# Editing a minibinder against a cupin domain-containing protein

The target is a cupin domain-containing protein from Pseudomonadota.

Target sequence: MLVYECPAGFGPVRHLHRDDDEILLMERGTIAVWTPLECRTAGPGDVVMLPKGVPHAWRSYGDERVRFQVIVTPGEFEPFFERIVERNLTLADQAELVTVASEAGMDIIGPALNDEEVAAIRAGGRV

Starting binder: QLEAAALVLGASPAQLDPDKEYRLIRGEADIDGRRRRFYALVPVELIDRLSFEELREQGALVIIYD

A model of the two together, with the target as the first chain:
């Protein structure tokens, strides 16, 4: 289990995990969550279930620093982050970051949520 | 697993400065009353210059684990 903290406007690209289920336990702030069949928002006390094989993205919004716990099963969270640190990668190392993601069982499906998409999800729509 | 790296691949320029290079670092600090390990996404010019609390106060993405 790990804890994420980030400012507003952060979130991953659209992706899936081939072998790991992911559960987000929201503590502070709000996120917009996208899957192909469902979009929602999540705030303090909410639980977000992201099954393996299902594409998803999220993006923080609002004025508060976001905090949530992440549970990953059956895998472990740190191998991906450790590889980035061990290989001394920067954000400019895009091809190697994609390679490390694939090694960690992650398929990149599409771009991150943009501001218009977050606004649509906050309004109860789908994108 | 990939959220930190995927976040940085897809983050808009408004969330990250496009003229800066960012690196994921790992460290240890006293966090929430006990010794914990963390990753943080940091501009390369600030590596080794800020405490964990200063990184949080500056709005860095941090990932805390046991």
């Amino acid at each position: 289990m790990l804890v994420y903290e980030c400012p507003a406007g952060f979130g991953p690209v659209r992706h899936l995990h081939r072998d790991d289920d992911e559960i987000l336990l929201m503590e502070r702030g709000t996120i917009a969550v996208w899957t192909p069949l469902e979009c929602r928002t999540a705030g303090p006390g909410d639980v977000v279930m992201l099954p393996k094989g299902v594409p998803h993205a999220w993006r923080s919004y609002g004025d508060e620093r976001v905090r949530f716990q992440v549970i990953v099963t059956p895998g472990e969270f740190e191998p991906f982050f450790e590889r980035i640190v061990e290989r001394n990668l920067t954000l400019a190392d895009q091809a190697e970051l994609v390679t490390v993601a694939s090694e960690a069982g992650m398929d990149i499906i599409g771009p991150a949520l943009n501001d218009e998409e977050v606004a649509a999800i906050r309004a109860g729509g789908r994108v | 697993q990939l959220e930190a790296a995927a976040l940085v691949l897809g983050a808009s320029p408004a969330q990250l400065d496009p003229d800066k290079e960012y690196r994921l670092i790992r460290g240890e600090a006293d966090i929430d009353g006990r010794r914990r390990r963390f990753y943080a996404l940091v501009p390369v010019e600030l590596i080794d210059r800020l405490s964990f609390e200063e990184l949080r106060e500056q709005g860095a993405l941090v990932i805390i684990y046991d």

All structures here are modelled, and every effect on binding is a prediction, not a measurement.

## Leu2→Ala and Ala4→Arg

Should I prioritize Leu2→Ala with Ala4→Arg when choosing binders to make?

Prediction: No particular reason; binding is about unchanged. Neither loop position had a steady contact, and both now only graze target Gln94. The starting binder remains the parent sequence.

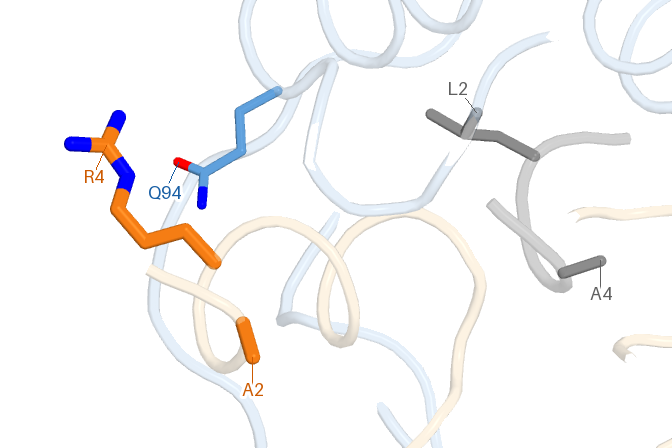
Leu2→Ala and Ala4→Arg near Gln94, with old side chains gray, new ones orange and target residues blue. The close-ups each come from a single predicted structure, whose polar contacts are dashed; only those that persist from model to model count as bonds in the text.

## Leu2→Tyr and Leu61→Pro

If Leu2→Tyr and Leu61→Pro were the only differences from the parent sequence, would binding remain the same?

Prediction: No, it would increase greatly. Tyr2 lies against target Ile108, Ile109, Gly110 and Pro111, and its backbone hydrogen-bonds to Gln94. Loop residue Pro61 keeps leucine's contact with target Phe10 and trades Tyr4 for Cys6. Binder Ala4 and Leu7 also gain contacts. The aromatic ring may anchor the N-terminal loop, though neither edit is tested alone. This mutant becomes the parent sequence.

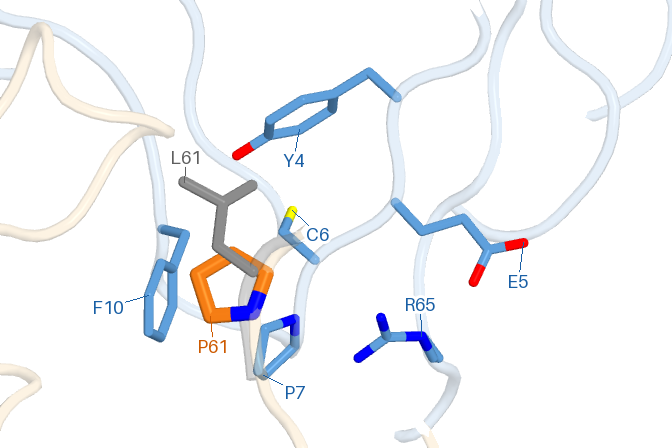
Leu61→Pro beside target Tyr4, Cys6 and Phe10.

## Glu3→Asp

How would you describe the impact of Glu3→Asp on binding?

Prediction: Negligible, most likely. Glu3 only brushed target Val13 and Gln94. The shorter aspartate hydrogen-bonds to Gln94, but binder Tyr2 loses its bond there, possibly an even trade. The edit is not kept.

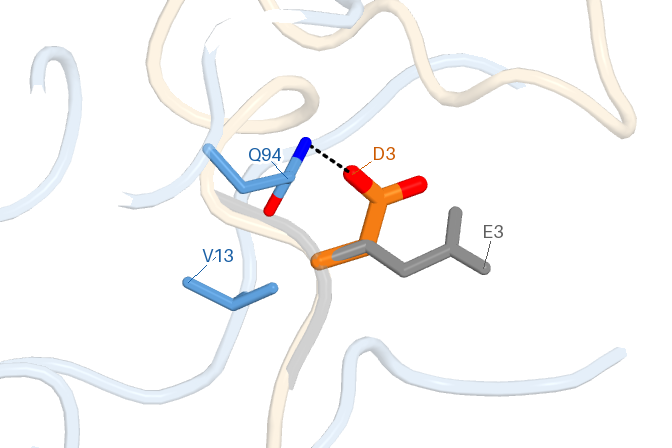
Glu3→Asp near target Val13 and Gln94.

## Asp66→Gln

Is Asp66→Gln a neutral change as far as binding goes?

Prediction: Yes, roughly neutral. The binder's last residue goes from no steady contact to grazing target Met1, so its charge seems to matter little. The parent sequence stays.

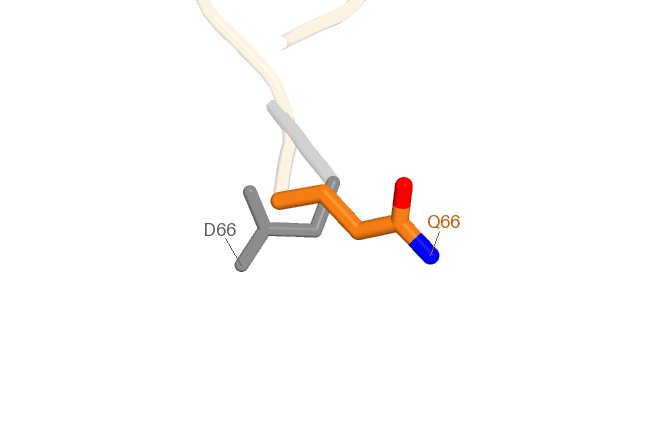
Asp66→Gln, with no target residue close enough to draw.

## Val8→Ala and Gln15→Asp

Is the Val8→Ala, Gln15→Asp mutant going to bind the target worse?

Prediction: Yes, worse. Position 8 shifts from target Leu91 to Phe80 and Phe81, while binder Leu9 loses its packing. Asp15 gains a salt bridge to target Arg59 but gives up glutamine's contacts with Gly9. The new charge pair may not repay the disturbed loop. Both edits are dropped.

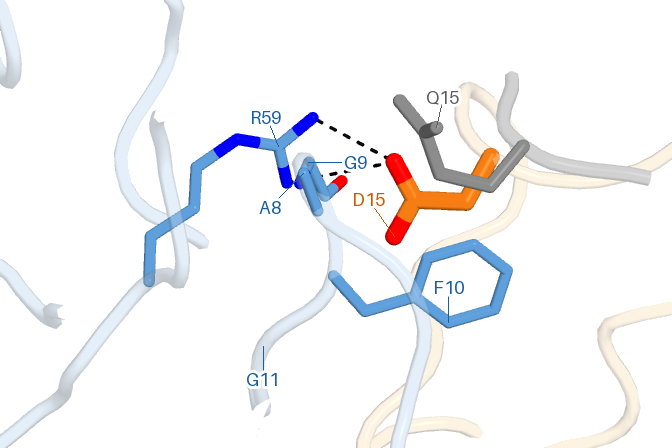
Gln15→Asp near target Gly9, Phe10 and Arg59.

## Arg23→Pro and Leu24→Phe

Does binding survive Arg23→Pro with Leu24→Phe intact?

Prediction: No, it weakens greatly. In the binder's first strand, Pro23 still touches target Thr90 but loses arginine's hydrogen bond to the Asn88 backbone. Phe24 meets the same target residues as leucine: Phe81, Ile84 and Val85. Proline may distort the strand, or the larger ring may crowd the site. Neither is kept.

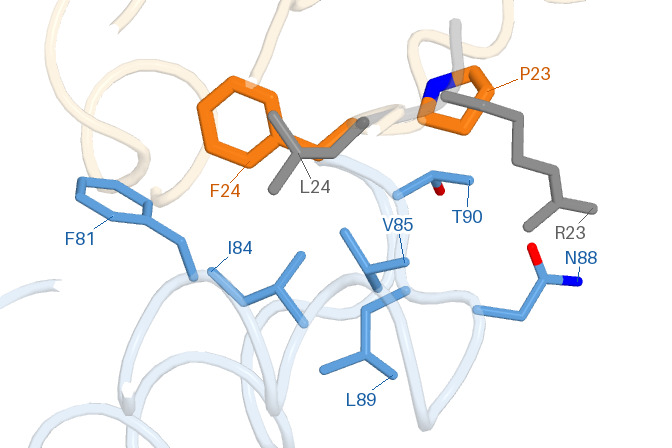
Arg23→Pro and Leu24→Phe near target Phe81, Ile84, Val85, Asn88 and Thr90.

## Ala11→Val and Gly59→Phe

Should I prioritize Ala11→Val with Gly59→Phe?

Prediction: No, deprioritize them; binding falls. Val11 touches target Phe10 as alanine did, and Phe59 gains a backbone hydrogen bond to target Arg65. Elsewhere, binder Leu7, Val8 and Gln15 lose contacts, suggesting that the added bulk displaces the loop. The parent sequence stays.

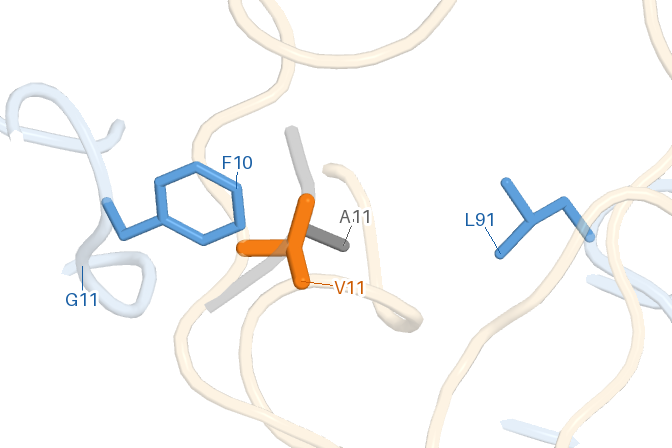
Ala11→Val beside target Phe10 and Gly11.

## Leu9→Ser and Leu55→Tyr

With Leu9→Ser and Leu55→Tyr as the only differences, would binding remain the same?

Prediction: No, it would decrease. Ser9 retains the backbone hydrogen bond to target Tyr4 but loses leucine's packing against Tyr4 and Phe81. Helix position 55 has no steady contact either way, so the small polar serine is the likelier cause. Both edits are discarded.

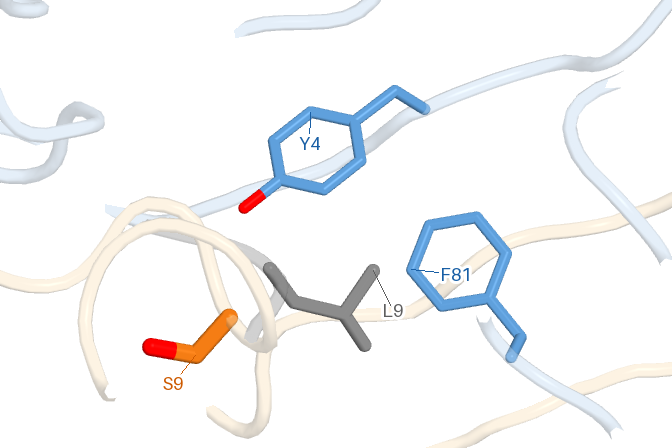
Leu9→Ser beside target Tyr4 and Phe81.

## Ile63→Tyr and Ile64→Pro

How would Ile63→Tyr with Ile64→Pro affect binding?

Prediction: Negatively, most likely. Both sit in the binder's third strand, which pairs with a target strand. Position 63 still touches target Leu2, Tyr4 and Phe81, and position 64 keeps its backbone bond to Val3. These contacts don't explain the decline, although proline generally suits strands poorly. Neither edit is kept.

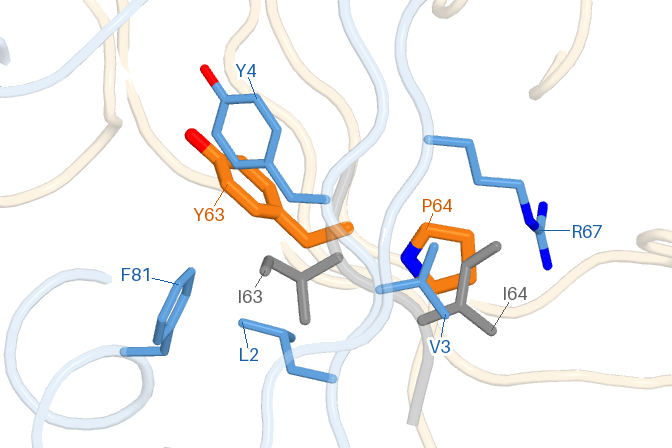
Ile63→Tyr and Ile64→Pro against target Leu2, Val3, Tyr4 and Phe81.

## Leu9→Ala

Is Leu9→Ala neutral for binding?

Prediction: No, it's detrimental. Alanine hardly reaches target Tyr4 and Phe81, and the backbone bond to Tyr4 disappears. This lone edit, like the serine mutant, suggests that these aromatic rings need a sizeable hydrophobic partner. Leu9 stays.

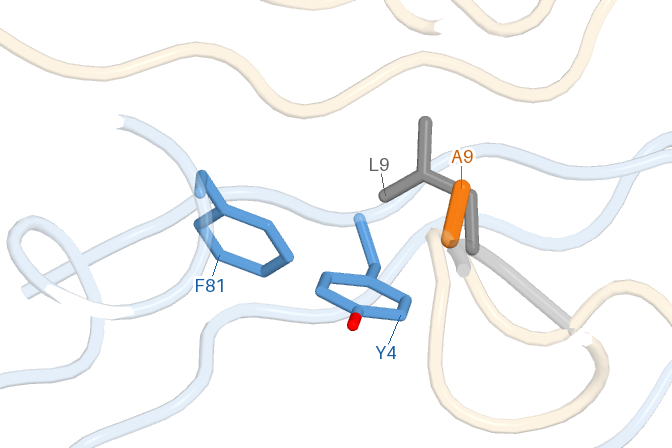
Leu9→Ala beside target Tyr4 and Phe81.

## Tyr2→Lys and Gln15→Glu

Will the Tyr2→Lys, Gln15→Glu mutant bind worse?

Prediction: Yes, worse. Lys2 abandons the target's Ile108–Pro111 stretch and only grazes Gln94. Glu15 still packs against target Gly9 and Phe10, exchanging a hydrogen bond to Gly9 for a salt bridge to Arg59. Losing the tyrosine ring is plausibly the larger cost. The parent sequence stays.

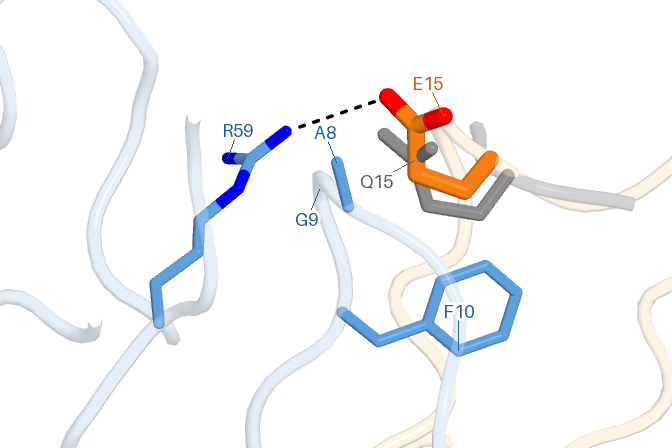
Gln15→Glu near target Gly9, Phe10 and Arg59.

## Leu7→Lys and Ile64→Met

Does binding survive Leu7→Lys with Ile64→Met intact?

Prediction: No, it weakens. Leu7 nestled among target Val13, His15, Phe80 and Ile108, whereas lysine touches only Pro12 and His15. Binder Tyr2 also loses much of its packing. Met64 keeps the pairing with target Val3 and adds contact with Glu5, so suspicion falls on placing a charge in a largely hydrophobic pocket. Both edits are dropped.

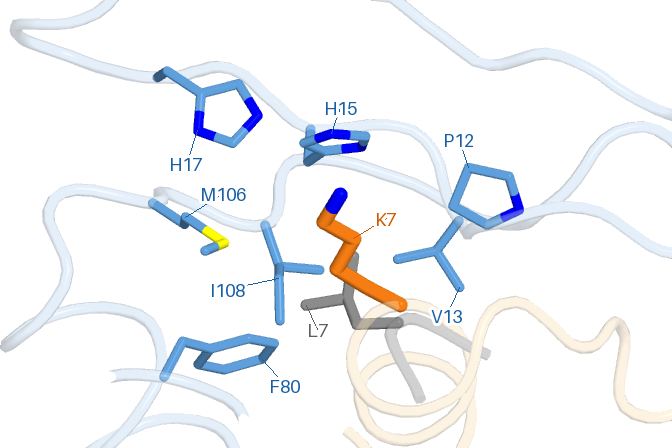
Leu7→Lys among target Pro12, Val13, His15, Phe80 and Ile108.

## Asp32→Glu and Tyr39→Asn

Should I prioritize Asp32→Glu with Tyr39→Asn?

Prediction: Yes, prioritize them; binding rises. Loop residue Glu32 keeps the salt bridge to target Arg67, though it approaches the like-charged Glu5. In the second strand, Asn39 gives up tyrosine's packing on target Phe81, Glu82 and Val85 and its hydrogen bond to Glu82.

These contacts don't explain the gain. Changes elsewhere may help: binder Val8 reaches target Leu97, and binder Arg36 no longer sits near target Arg67. Binder Arg37 also pairs with target Glu78, but it does so in several weaker mutants too. This mutant becomes the parent sequence.

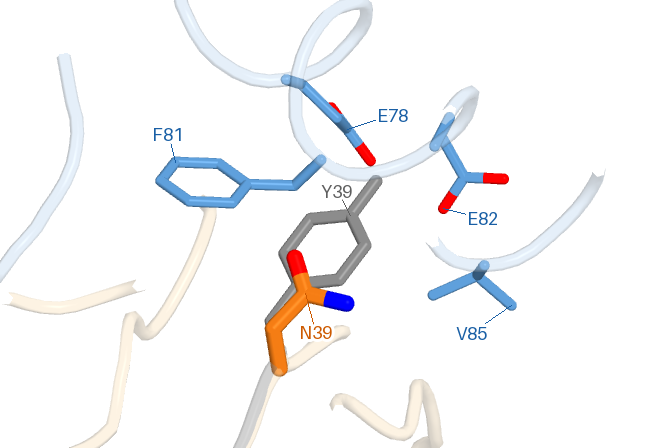
Tyr39→Asn near target Phe81, Glu82 and Val85.

## Ala5→Ile and Pro61→Phe

If only Ala5→Ile and Pro61→Phe differed from the parent sequence, would binding remain the same?

Prediction: No, it would decrease. Ile5 touches target Leu91 as alanine did, while Phe61 keeps target Cys6 and Phe10 and trades Pro7 for Tyr4. Binder Ala4, Ala6 and Val8 lose contacts, so the larger side chains may unseat the loop. Neither is kept.

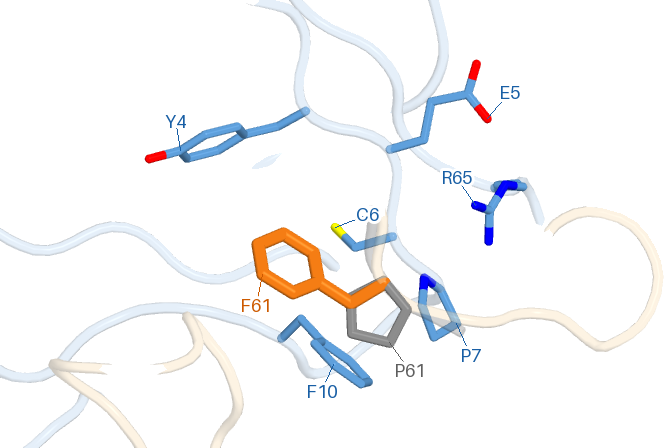
Pro61→Phe beside target Tyr4, Cys6, Pro7 and Phe10.

## Leu7→Gln and Leu41→Met

What impact would Leu7→Gln with Leu41→Met have on binding?

Prediction: Negative, most likely. Gln7 touches target Pro12 and Val13 but leaves His15, Phe80 and Ile108, again suggesting that polar residues suit this pocket poorly. Met41, in the second strand, loses leucine's contact with target Leu91. Either loss could matter, and the parent sequence stays.

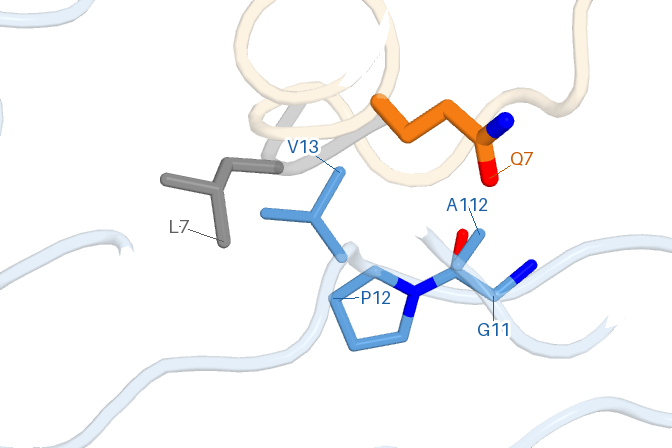
Leu7→Gln near target Pro12 and Val13.

## Tyr2→His and Ala60→Leu

Is Tyr2→His with Ala60→Leu a neutral change?

Prediction: No, it's detrimental. His2 leaves the target's Ile108–Pro111 stretch and merely brushes Leu91. Loop residue Leu60 keeps alanine's backbone bond to target Arg65. Histidine's smaller, more polar ring seems a poor substitute for tyrosine, though it is not tested alone. Both edits are dropped.

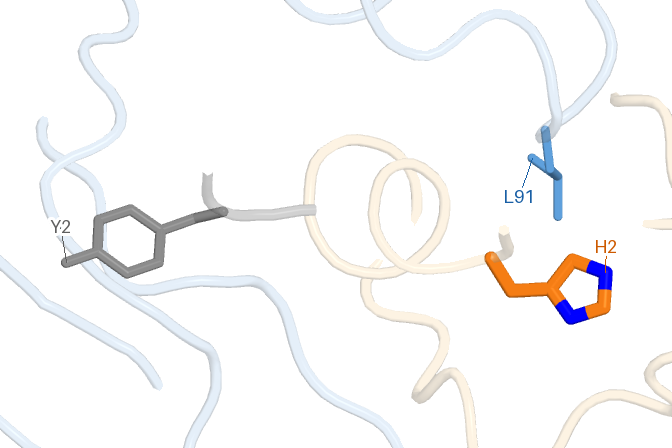
Tyr2→His near target Leu91.

## Ala6→Pro

Is the Ala6→Pro mutant going to bind worse?

Prediction: No, better. Proline keeps alanine's contact with target Pro12 and adds Val13, while binder Ala11 now packs against target Phe10. Its ring offers more nonpolar surface and may stiffen the loop in its bound shape. The edit is carried forward.

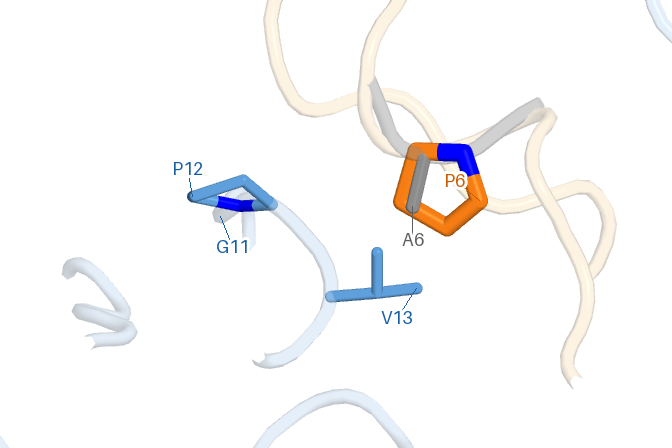
Ala6→Pro beside target Pro12 and Val13.

## What this target wants

The best design combines Leu2→Tyr, Ala6→Pro, Asp32→Glu, Tyr39→Asn and Leu61→Pro. It is predicted to bind far better than the starting binder, with a confidently modelled interface.

Final binder: QYEAAPLVLGASPAQLDPDKEYRLIRGEADIEGRRRRFNALVPVELIDRLSFEELREQGAPVIIYD

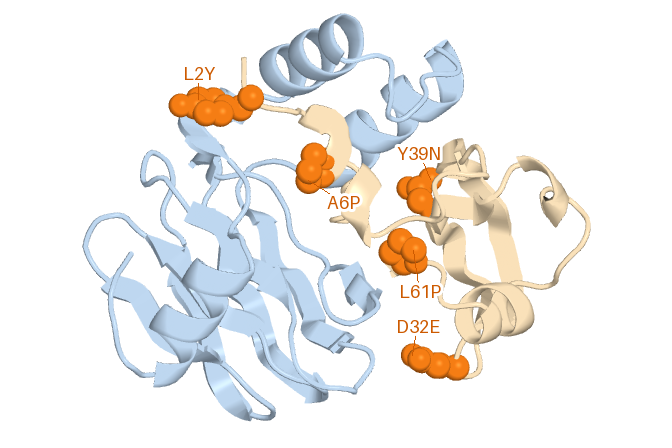
The final complex, with the target pale blue, the binder pale orange and side chains that differ from the start as orange spheres.

The predictions favor a largely hydrophobic N-terminal loop on the binder. Tyr2 covers target Ile108–Pro111, Pro6 meets Pro12 and Val13, Leu7 fills the pocket by Phe80, Val8 touches Leu91 and Leu97, and Leu9 packs against Tyr4 and Phe81.

The favored design also keeps Pro61 against target Phe10, and pairs the backbones of Val62 and Ile64 with target Glu5 and Val3. Binder Ile63, Leu24 and Leu41 add nonpolar packing. Binder Arg26, Glu32, Arg37 and Arg56 form salt bridges to target Glu82, Arg67, Glu78 and Glu5, respectively.

The predictions most directly argue against shrinking binder Leu9. Paired edits also caution against lysine or histidine at binder position 2, polar residues at 7, acids at 15, extra bulk at 5, 11, 59 or 61, and proline at strand positions 23 and 64.